The site on this Streptomyces protein of peptidase inhibitor family I36 posed a problem of mixed chemistry. Its strands, loops and short helical stretch offered backbone groups in need of hydrogen bonds, charges of both signs and scattered nonpolar surface. A binder covering it had to compensate for the water it displaced from those polar groups.

Target sequence: MIIGKRVALGTAALALGGGLMASSAAPTAFASQGPGAQRAPGAGAAVVDQAIQQSGEARRPGCAWPNVCFYKGNTLLAKYKDMGYQNLGPRAKQAKVITNSRRDDGAKLYFVHTSGQRKSACLKPRTTGSVNPGWKPYAIDIRNSPSCR

Starting minibinder, 64 residues: QDEIRVGNYVIRRSELAPGFRFSIEDGTLTVERPDRKGREEVPLSAEQQKNPAAFLKLIEELQQ

Backbone model:
Amino acid sequence: MIIGKRVALGTAALALGGGLMASSAAPTAFASQGPGAQRAPGAGAAVVDQAIQQSGEARRPGCAWPNVCFYKGNTLLAKYKDMGYQNLGPRAKQAKVITNSRRDDGAKLYFVHTSGQRKSACLKPRTTGSVNPGWKPYAIDIRNSPSCR
Amino acid sequence: QDEIRVGNYVIRRSELAPGFRFSIEDGTLTVERPDRKGREEVPLSAEQQKNPAAFLKLIEELQQ
Repeated sequence: MIIGKRVALGTAALALGGGLMASSAAPTAFASQGPGAQRAPGAGAAVVDQAIQQSGEARRPGCAWPNVCFYKGNTLLAKYKDMGYQNLGPRAKQAKVITNSRRDDGAKLYFVHTSGQRKSACLKPRTTGSVNPGWKPYAIDIRNSPSCR
Repeated sequence: QDEIRVGNYVIRRSELAPGFRFSIEDGTLTVERPDRKGREEVPLSAEQQKNPAAFLKLIEELQQ
């Protein structure tokens, strides 16, 4: 691989075995039962039923209009600004916090739980949400409506 | 030629999955995936901006 800065490396110094992320091999088995079932089934069900909690207005660094931005800790993982449905890339699927910087458009987010359960939620304009434990986002649909209609 | 330019880097086409497009502007990597329109933007870390191995690792990750 040639490094584009005309550095003297000139060789395929990137020893590259692609395949860094073999995605897919983790089919979402239904693990909603069995060992995860504590003595308080209602509590477990409530957690599974709610993928994201919206907690306030968007104020996260690096999330300028019109992006929907995906974070883990203080790290901006990825951001998306195009209207319509798209699958999230592998970085965004690791997000724990999602911020919608748009003013008038909701971001419909699609989630899967480790149990295999799937849910969607509308992240309202100018709102940040926290992804609940066990849930991962897998797709986004930025809608021309603050309520994701 | 089986090479493409992404920002300051040159990458062999064999290192890219078919249909992915990458570009860099102002330290931000834009990714277009082959089966859908839409752009994913990923900020590059300081290490990814100066270390080709770290950059390629990110490219490989993003193609999953």

All structures and binding outcomes here were predicted by a model, not measured.

At the start, the binder's fifth strand lay along the target, with binder Glu41 joined backbone to backbone with target Lys79. The preceding binder loop reached target Asp82, Gln86 and Asn87, and the second helix met target Arg91. Each variant was made from, and compared with, the best design so far, called the reference.

## Variant 1: positions 12 and 60

Changing arginine 12 to phenylalanine and glutamate 60 to asparagine greatly reduced predicted binding. Neither position, in the binder's second strand and second helix respectively, had a steady target contact before or after. The pose shifted, but the contacts did not explain the loss.

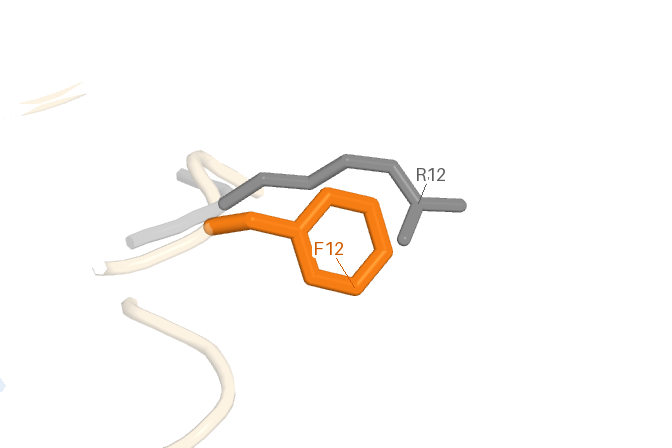
Arginine 12 to phenylalanine, with the old binder laid onto the new pose, the old side chain gray and the new one orange; target residues, otherwise blue, are too distant to appear. In every panel, a dashed line is a polar contact in that particular model; only those that persist from model to model count as bonds in the text.

## Variant 2: positions 36 and 62

With arginine 36 to asparagine and leucine 62 to isoleucine, the design ranked far higher. In the binder loop, Asn36 kept the arginine's contacts with target Gln86 and Asn87 and added a hydrogen bond to the Asn87 backbone. In the helix, Ile62 only grazed target Pro90 and Arg91, whereas leucine had rested against Arg91.

As the pose shifted, binder Arg33 met target Gly89 and binder Leu58 met target Arg91, although binder Glu41 lost its salt bridge to target Lys79. A shorter polar residue may have let the loop settle better, but neither edit was isolated. Both were carried forward.

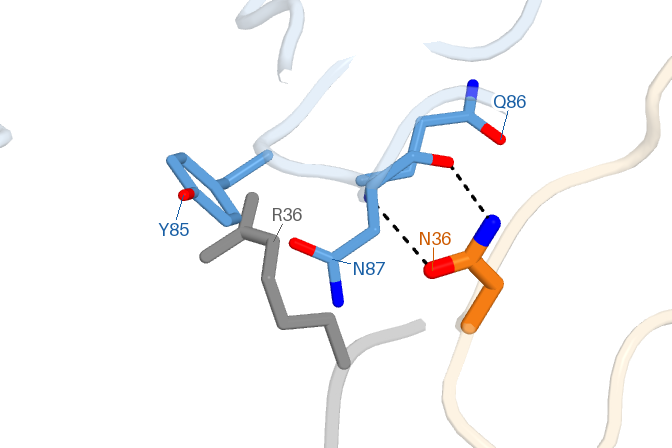
Arginine 36 to asparagine, beside target Tyr85, Gln86 and Asn87.

## Variant 3: positions 4 and 36

Isoleucine 4 to valine and asparagine 36 to serine together improved predicted binding. Position 4, in the first strand, stayed off the interface. Binder Ser36 gave up target Gln86 but still touched Asn87 and bonded to its backbone, while the backbone of binder Asp35 gained a bond to that same residue. The small hydroxyl side chain plausibly allowed a closer approach, though the valine may also have contributed. This variant became the reference.

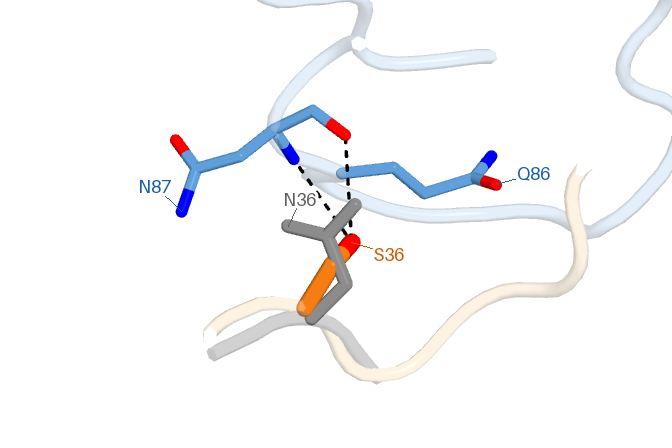
Asparagine 36 to serine near target Gln86 and Asn87, with the old binder laid onto the new pose.

## Variant 4: positions 39 and 52

The variant carrying arginine 39 to isoleucine and proline 52 to aspartate ranked far lower, and it could not be placed reliably on the target. In the reference, loop residue Arg39 held target Asp82 through a backbone hydrogen bond and a salt bridge, which isoleucine cannot form. Binder Pro52 had no steady contact but may have shaped the second helix, so either edit could have been responsible.

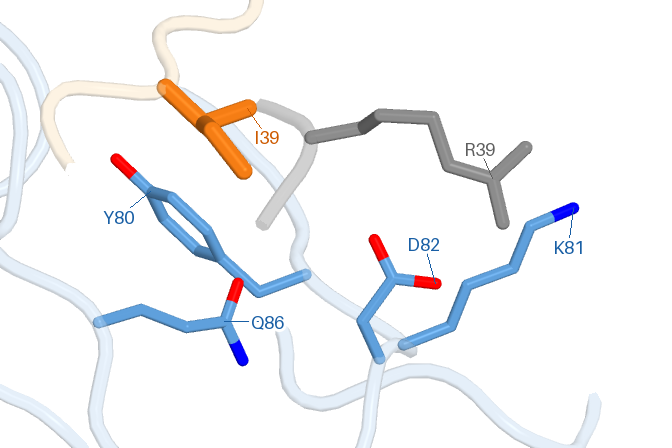
Arginine 39 to isoleucine, laid onto the earlier pose beside target Tyr80, Lys81, Asp82 and Gln86.

## Variant 5: positions 36 and 56

Serine 36 to leucine, with leucine 56 to tyrosine, was predicted to diminish binding sharply. Binder Leu36 lay against target Gln86 and Asn87, but the hydrogen bonds to Asn87 from binder positions 35 and 36 were gone. Nonpolar contact was probably a poor substitute on this polar patch. Helix position 56 stayed off the target, though an effect on the fold remained possible.

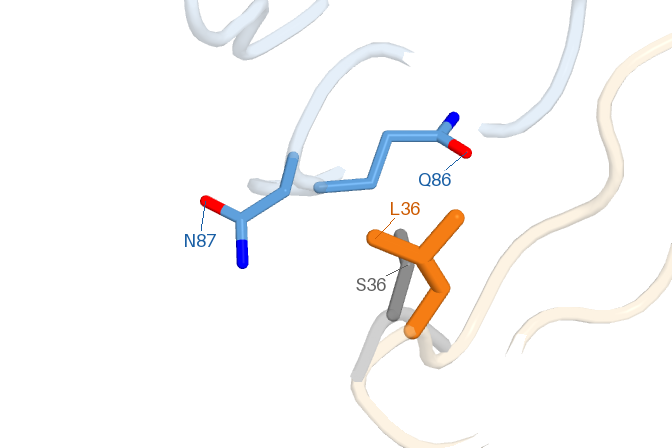
Serine 36 to leucine, with target Gln86 and Asn87.

## Variant 6: positions 32 and 40

Predicted binding was reduced by glutamate 32 to phenylalanine and glutamate 40 to alanine. In the fifth strand, Glu40 had touched target Ala78 and Tyr80 and hydrogen-bonded to the tyrosine. Alanine kept only a nonpolar contact with Tyr80, suggesting that the glutamate's reach and polar tip were useful. Binder Ser36 also lost its packing against target Asn87, while position 32, in the fourth strand, had no steady partner either way.

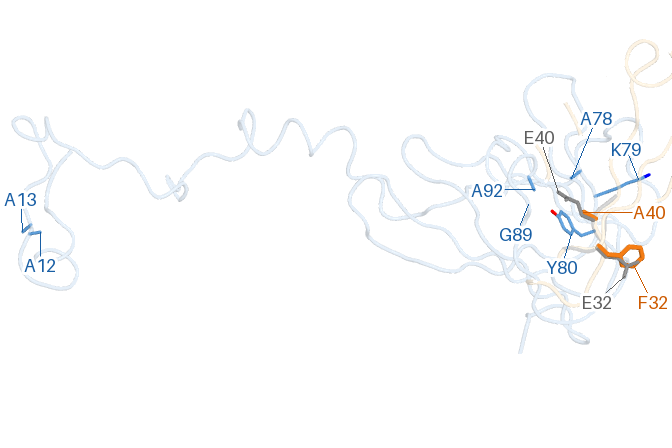
Glutamate 40 to alanine and glutamate 32 to phenylalanine, with target residues including Ala78, Lys79 and Tyr80.

## Variant 7: positions 42 and 56

Valine 42 to tyrosine and leucine 56 to isoleucine gave a design that ranked far lower. On the fifth strand, Tyr42 kept valine's contact with target Arg91 and also reached target Ala78. Binder Glu40 left Ala78 and bonded to the backbone of target Gly89, and binder Glu41 regained its salt bridge to target Lys79. The ring may have crowded the strand out of position despite these gains. Binder position 56 remained outside the interface.

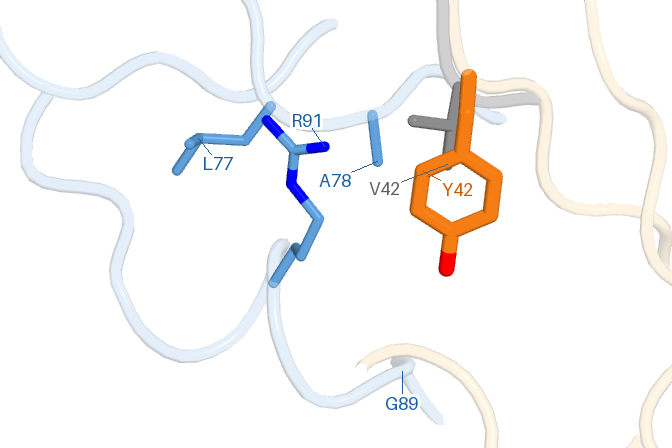
Valine 42 to tyrosine, among target Leu77, Ala78, Gly89 and Arg91.

## Variant 8: positions 22 and 33

After phenylalanine 22 to threonine and arginine 33 to isoleucine, predicted binding was much reduced. Arg33, in the fourth strand, had lain against target Gly89; isoleucine merely brushed Gly89 and Tyr80. The backbone bond of binder Arg39 moved from target Asp82 to Gln86, and binder Glu40 bonded to the Gly89 backbone. Position 22 had no steady target contact, but losing its ring from the third strand may have loosened the fold.

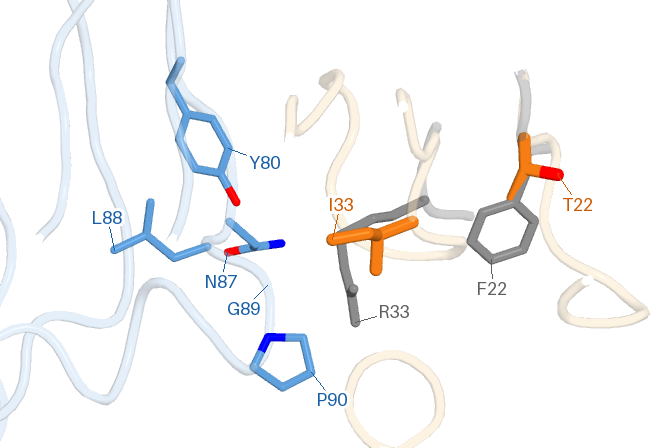
Arginine 33 to isoleucine and phenylalanine 22 to threonine, with target Tyr80 and Asn87 through Pro90.

## Variant 9: positions 15 and 33

Glutamate 15 to lysine and arginine 33 to histidine left predicted binding essentially unchanged. Loop position 15 stayed off the interface, and binder His33 only skimmed target Gly89 and Pro90. The arginine's firmer contact therefore seemed dispensable, making its loss an unlikely sole explanation for variant 8. The reference was retained.

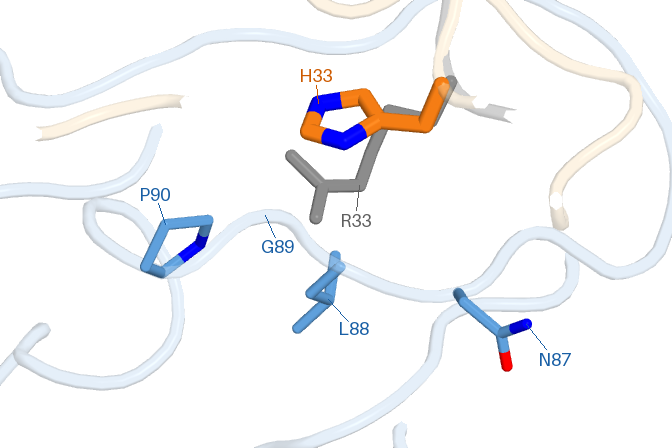
Arginine 33 to histidine, beside target Asn87, Leu88, Gly89 and Pro90.

## Variant 10: positions 21 and 32

The design with arginine 21 to alanine and glutamate 32 to aspartate ranked about level with the reference. These positions in the third and fourth strands had no lasting target contacts in either form, consistent with the neutral result. Neither edit was kept.

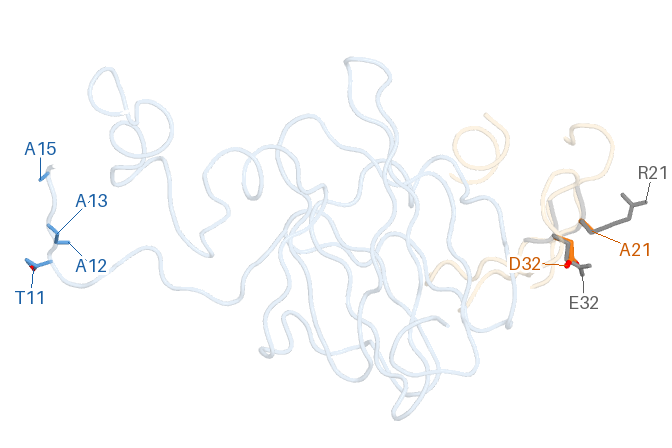
Arginine 21 to alanine and glutamate 32 to aspartate, with target Thr11, Ala12, Ala13 and Ala15.

## Variant 11: positions 40 and 43

Glutamate 40 to tyrosine and proline 43 to isoleucine were predicted to diminish binding greatly. Binder Tyr40 touched target Tyr80 and Gly89 but lacked the glutamate's hydrogen bond. Binder Ile43 kept proline's contact with target Leu76, reached Leu77 and made backbone bonds to Leu77 and Arg91; unlike proline, it has an amide hydrogen to donate.

Meanwhile, binder Asp35 and Ser36 lost their bonds to target Asn87, although binder Arg33 gained one. Tightening the strand's far end may have come at the loop's expense.

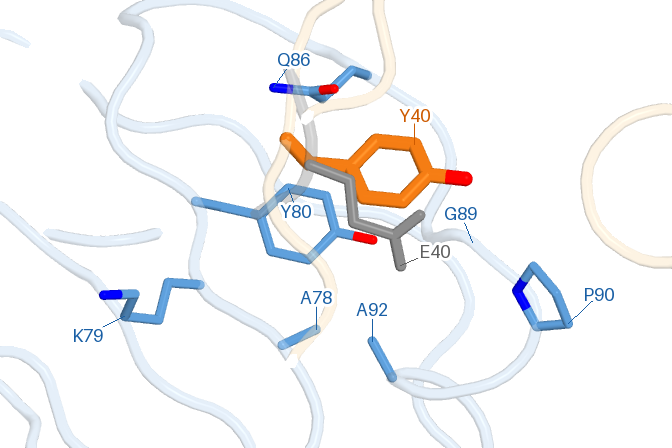
Glutamate 40 to tyrosine, with target residues including Ala78, Tyr80 and Gly89.

## Variant 12: positions 11 and 62

With isoleucine 11 to glutamate and isoleucine 62 to valine, the variant ranked lower. Binder Val62 touched target Pro90 and Arg91 as lightly as isoleucine had, and binder Gln64 gained contact with Pro90, so the interface offered little explanation. Position 11 stayed off the target, but a charge replacing a hydrophobic residue might have unsettled the second strand.

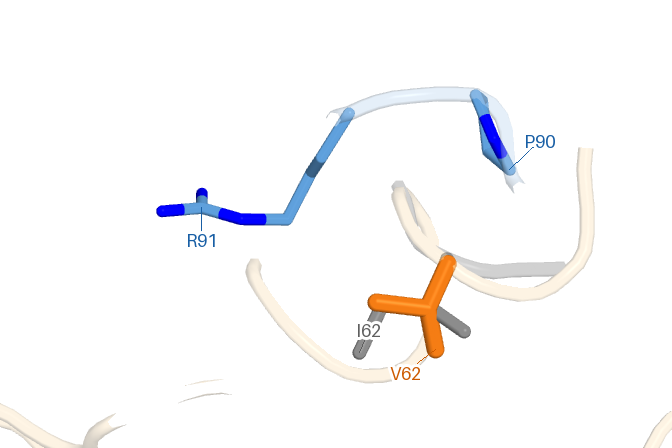
Isoleucine 62 to valine, near target Pro90 and Arg91.

## Variant 13: positions 5 and 9

Predicted binding held about steady with arginine 5 to tyrosine and tyrosine 9 to tryptophan. Neither original residue, in the first and second strands, engaged the target. Afterward binder Trp9 made only a glancing contact with target Lys5, outside the main site. The reference stood.

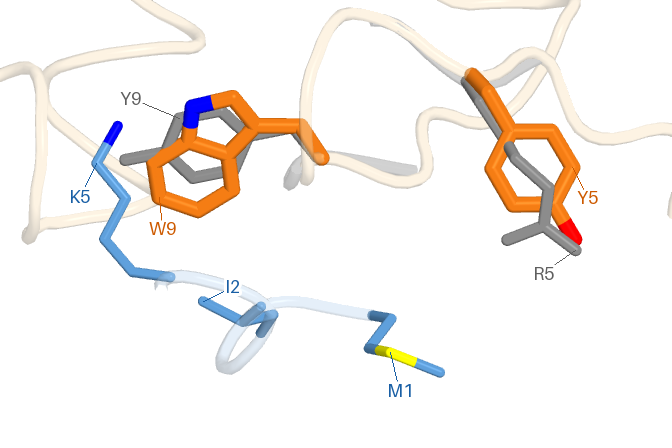
Tyrosine 9 to tryptophan and arginine 5 to tyrosine, with target Met1, Ile2 and Lys5 and the old binder laid onto the new pose.

## Variant 14: positions 36 and 62

Serine 36 to aspartate and isoleucine 62 to leucine reduced predicted binding. Binder Asp36 kept the bond to the backbone of target Asn87, added another to that residue and touched Gln86, while binder Leu62 settled against target Arg91 again. However, binder Asp35 lost its bond to target Asn87, and binder Arg33 left target Gly89. The cost of stripping water from a carboxylate, or a helix repositioned by leucine, may have outweighed the local gains.

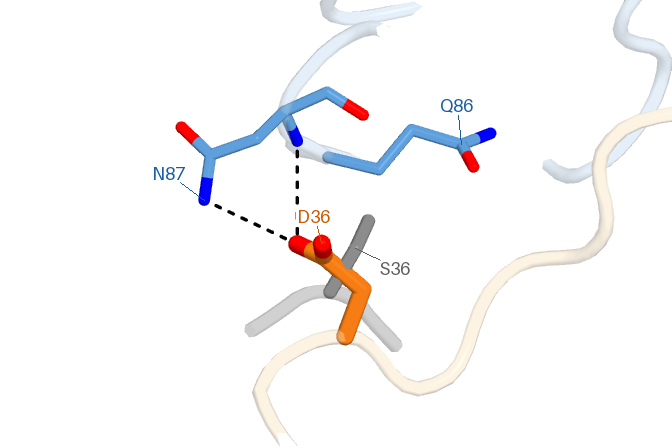
Serine 36 to aspartate, beside target Gln86 and Asn87.

## Variant 15: positions 34 and 38

The pairing of proline 34 to arginine with glycine 38 to alanine ranked lower. Binder position 34 still had no steady partner, and the faint contacts of position 38 moved from target Asp82 and Gln86 to Gln86 and Asn87. Binder Arg39 gained contacts, but Asp35 and Ser36 lost their bonds to target Asn87. Proline restricts a backbone and glycine permits unusual turns, so either could have been maintaining the loop's shape.

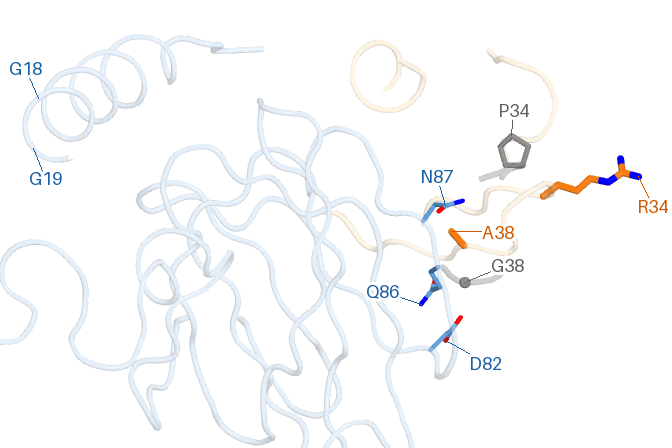
Glycine 38 to alanine and proline 34 to arginine, with target residues including Asp82, Gln86 and Asn87.

## Variant 16: positions 5 and 42

A large reduction in predicted binding followed arginine 5 to histidine and valine 42 to glutamine. Binder position 5 stayed off the interface. Binder Gln42 touched target Ala78 and exchanged valine's packing against target Arg91 for a hydrogen bond. Binder Leu58 and Glu61 both lost Arg91, salt bridge included, despite new polar contacts at binder Glu40 and Glu41. The glutamine may have drawn the arginine away from the helix.

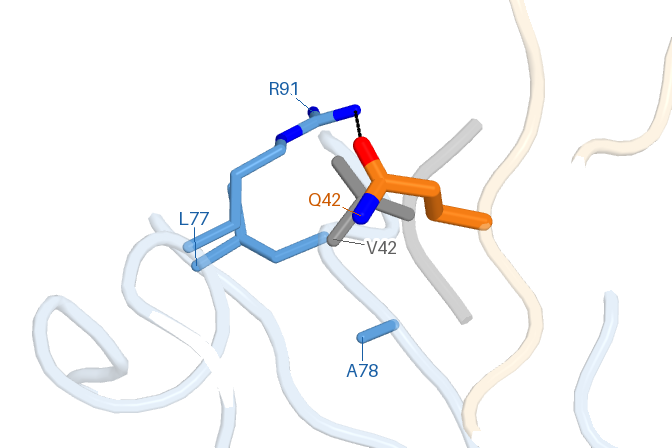
Valine 42 to glutamine, with target Leu77, Ala78 and Arg91.

## Variant 17: positions 43 and 52

Proline 43 to aspartate and proline 52 to alanine produced a variant that ranked far lower. The binder adopted a different pose, with position 43 leaving target Leu76 to make backbone bonds with target Gln117 and Arg118. A charge probably suited the leucine surface poorly. Position 52 remained out of contact, although a change to its helix could not be excluded.

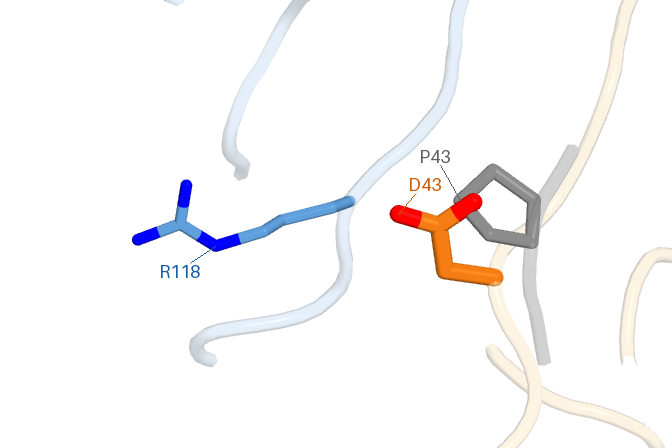
Proline 43 to aspartate near target Arg118, with the old binder laid onto the new pose.

## Variant 18: positions 8 and 9

Asparagine 8 to glycine and tyrosine 9 to valine made no appreciable difference to predicted binding. These residues, where a binder loop entered the second strand, had no stable target contacts before or after, and the edits were not adopted.

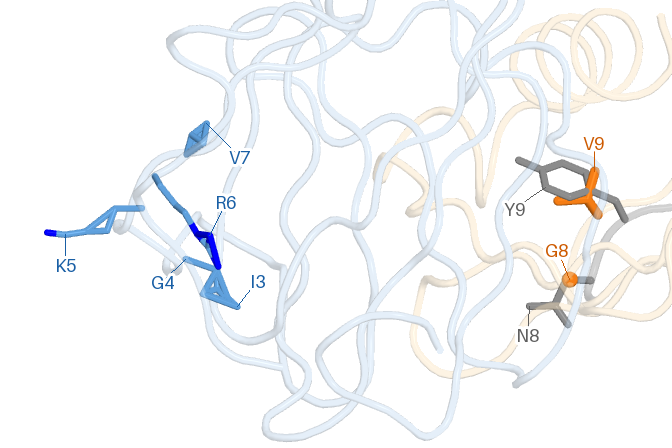
Asparagine 8 to glycine and tyrosine 9 to valine, with target Ile3 through Val7.

## The best design and what the target favors

Variant 3 was the best overall, ranking far higher than the start, with a confidently predicted interface. Its net edits were isoleucine 4 to valine, arginine 36 to serine and leucine 62 to isoleucine.

Final sequence: QDEVRVGNYVIRRSELAPGFRFSIEDGTLTVERPDSKGREEVPLSAEQQKNPAAFLKLIEEIQQ

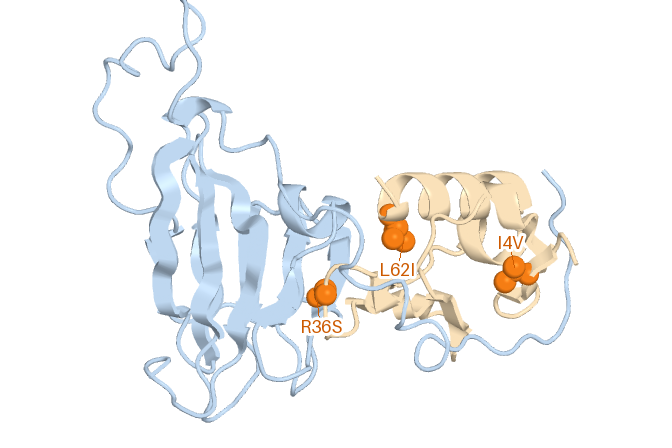
The final complex, with the target pale blue, the binder pale orange and side chains that differ from the start as orange spheres.

Because edits always came in pairs, preferences at single positions remained inferences. The predictions favored a small, neutral hydrogen-bonding residue at binder position 36, facing the backbone of target Asn87. Designs with serine ranked above those with asparagine, arginine, leucine or aspartate. They also favored keeping Pro34 and Gly38 in that loop, and binder Arg39 opposite target Asp82.

Along the fifth strand, the favored arrangement had binder Glu40 hydrogen-bonded to target Tyr80, and binder Glu41 paired with the backbone of target Lys79 and the charge of Lys81. Compact nonpolar side chains followed, with binder Val42 against target Arg91 and binder Pro43 against target Leu76. From the binder helix, Leu58 and Glu61 gave that arginine further nonpolar cover and a countercharge.

The predictions argued against alanine or tyrosine at position 40, a bulky or polar residue at 42, and an acid at 43. Several lower-ranking variants gained hydrogen bonds or salt bridges, but those gains did not appear to repay disturbing the loop on target Asn87 or the cluster around target Arg91.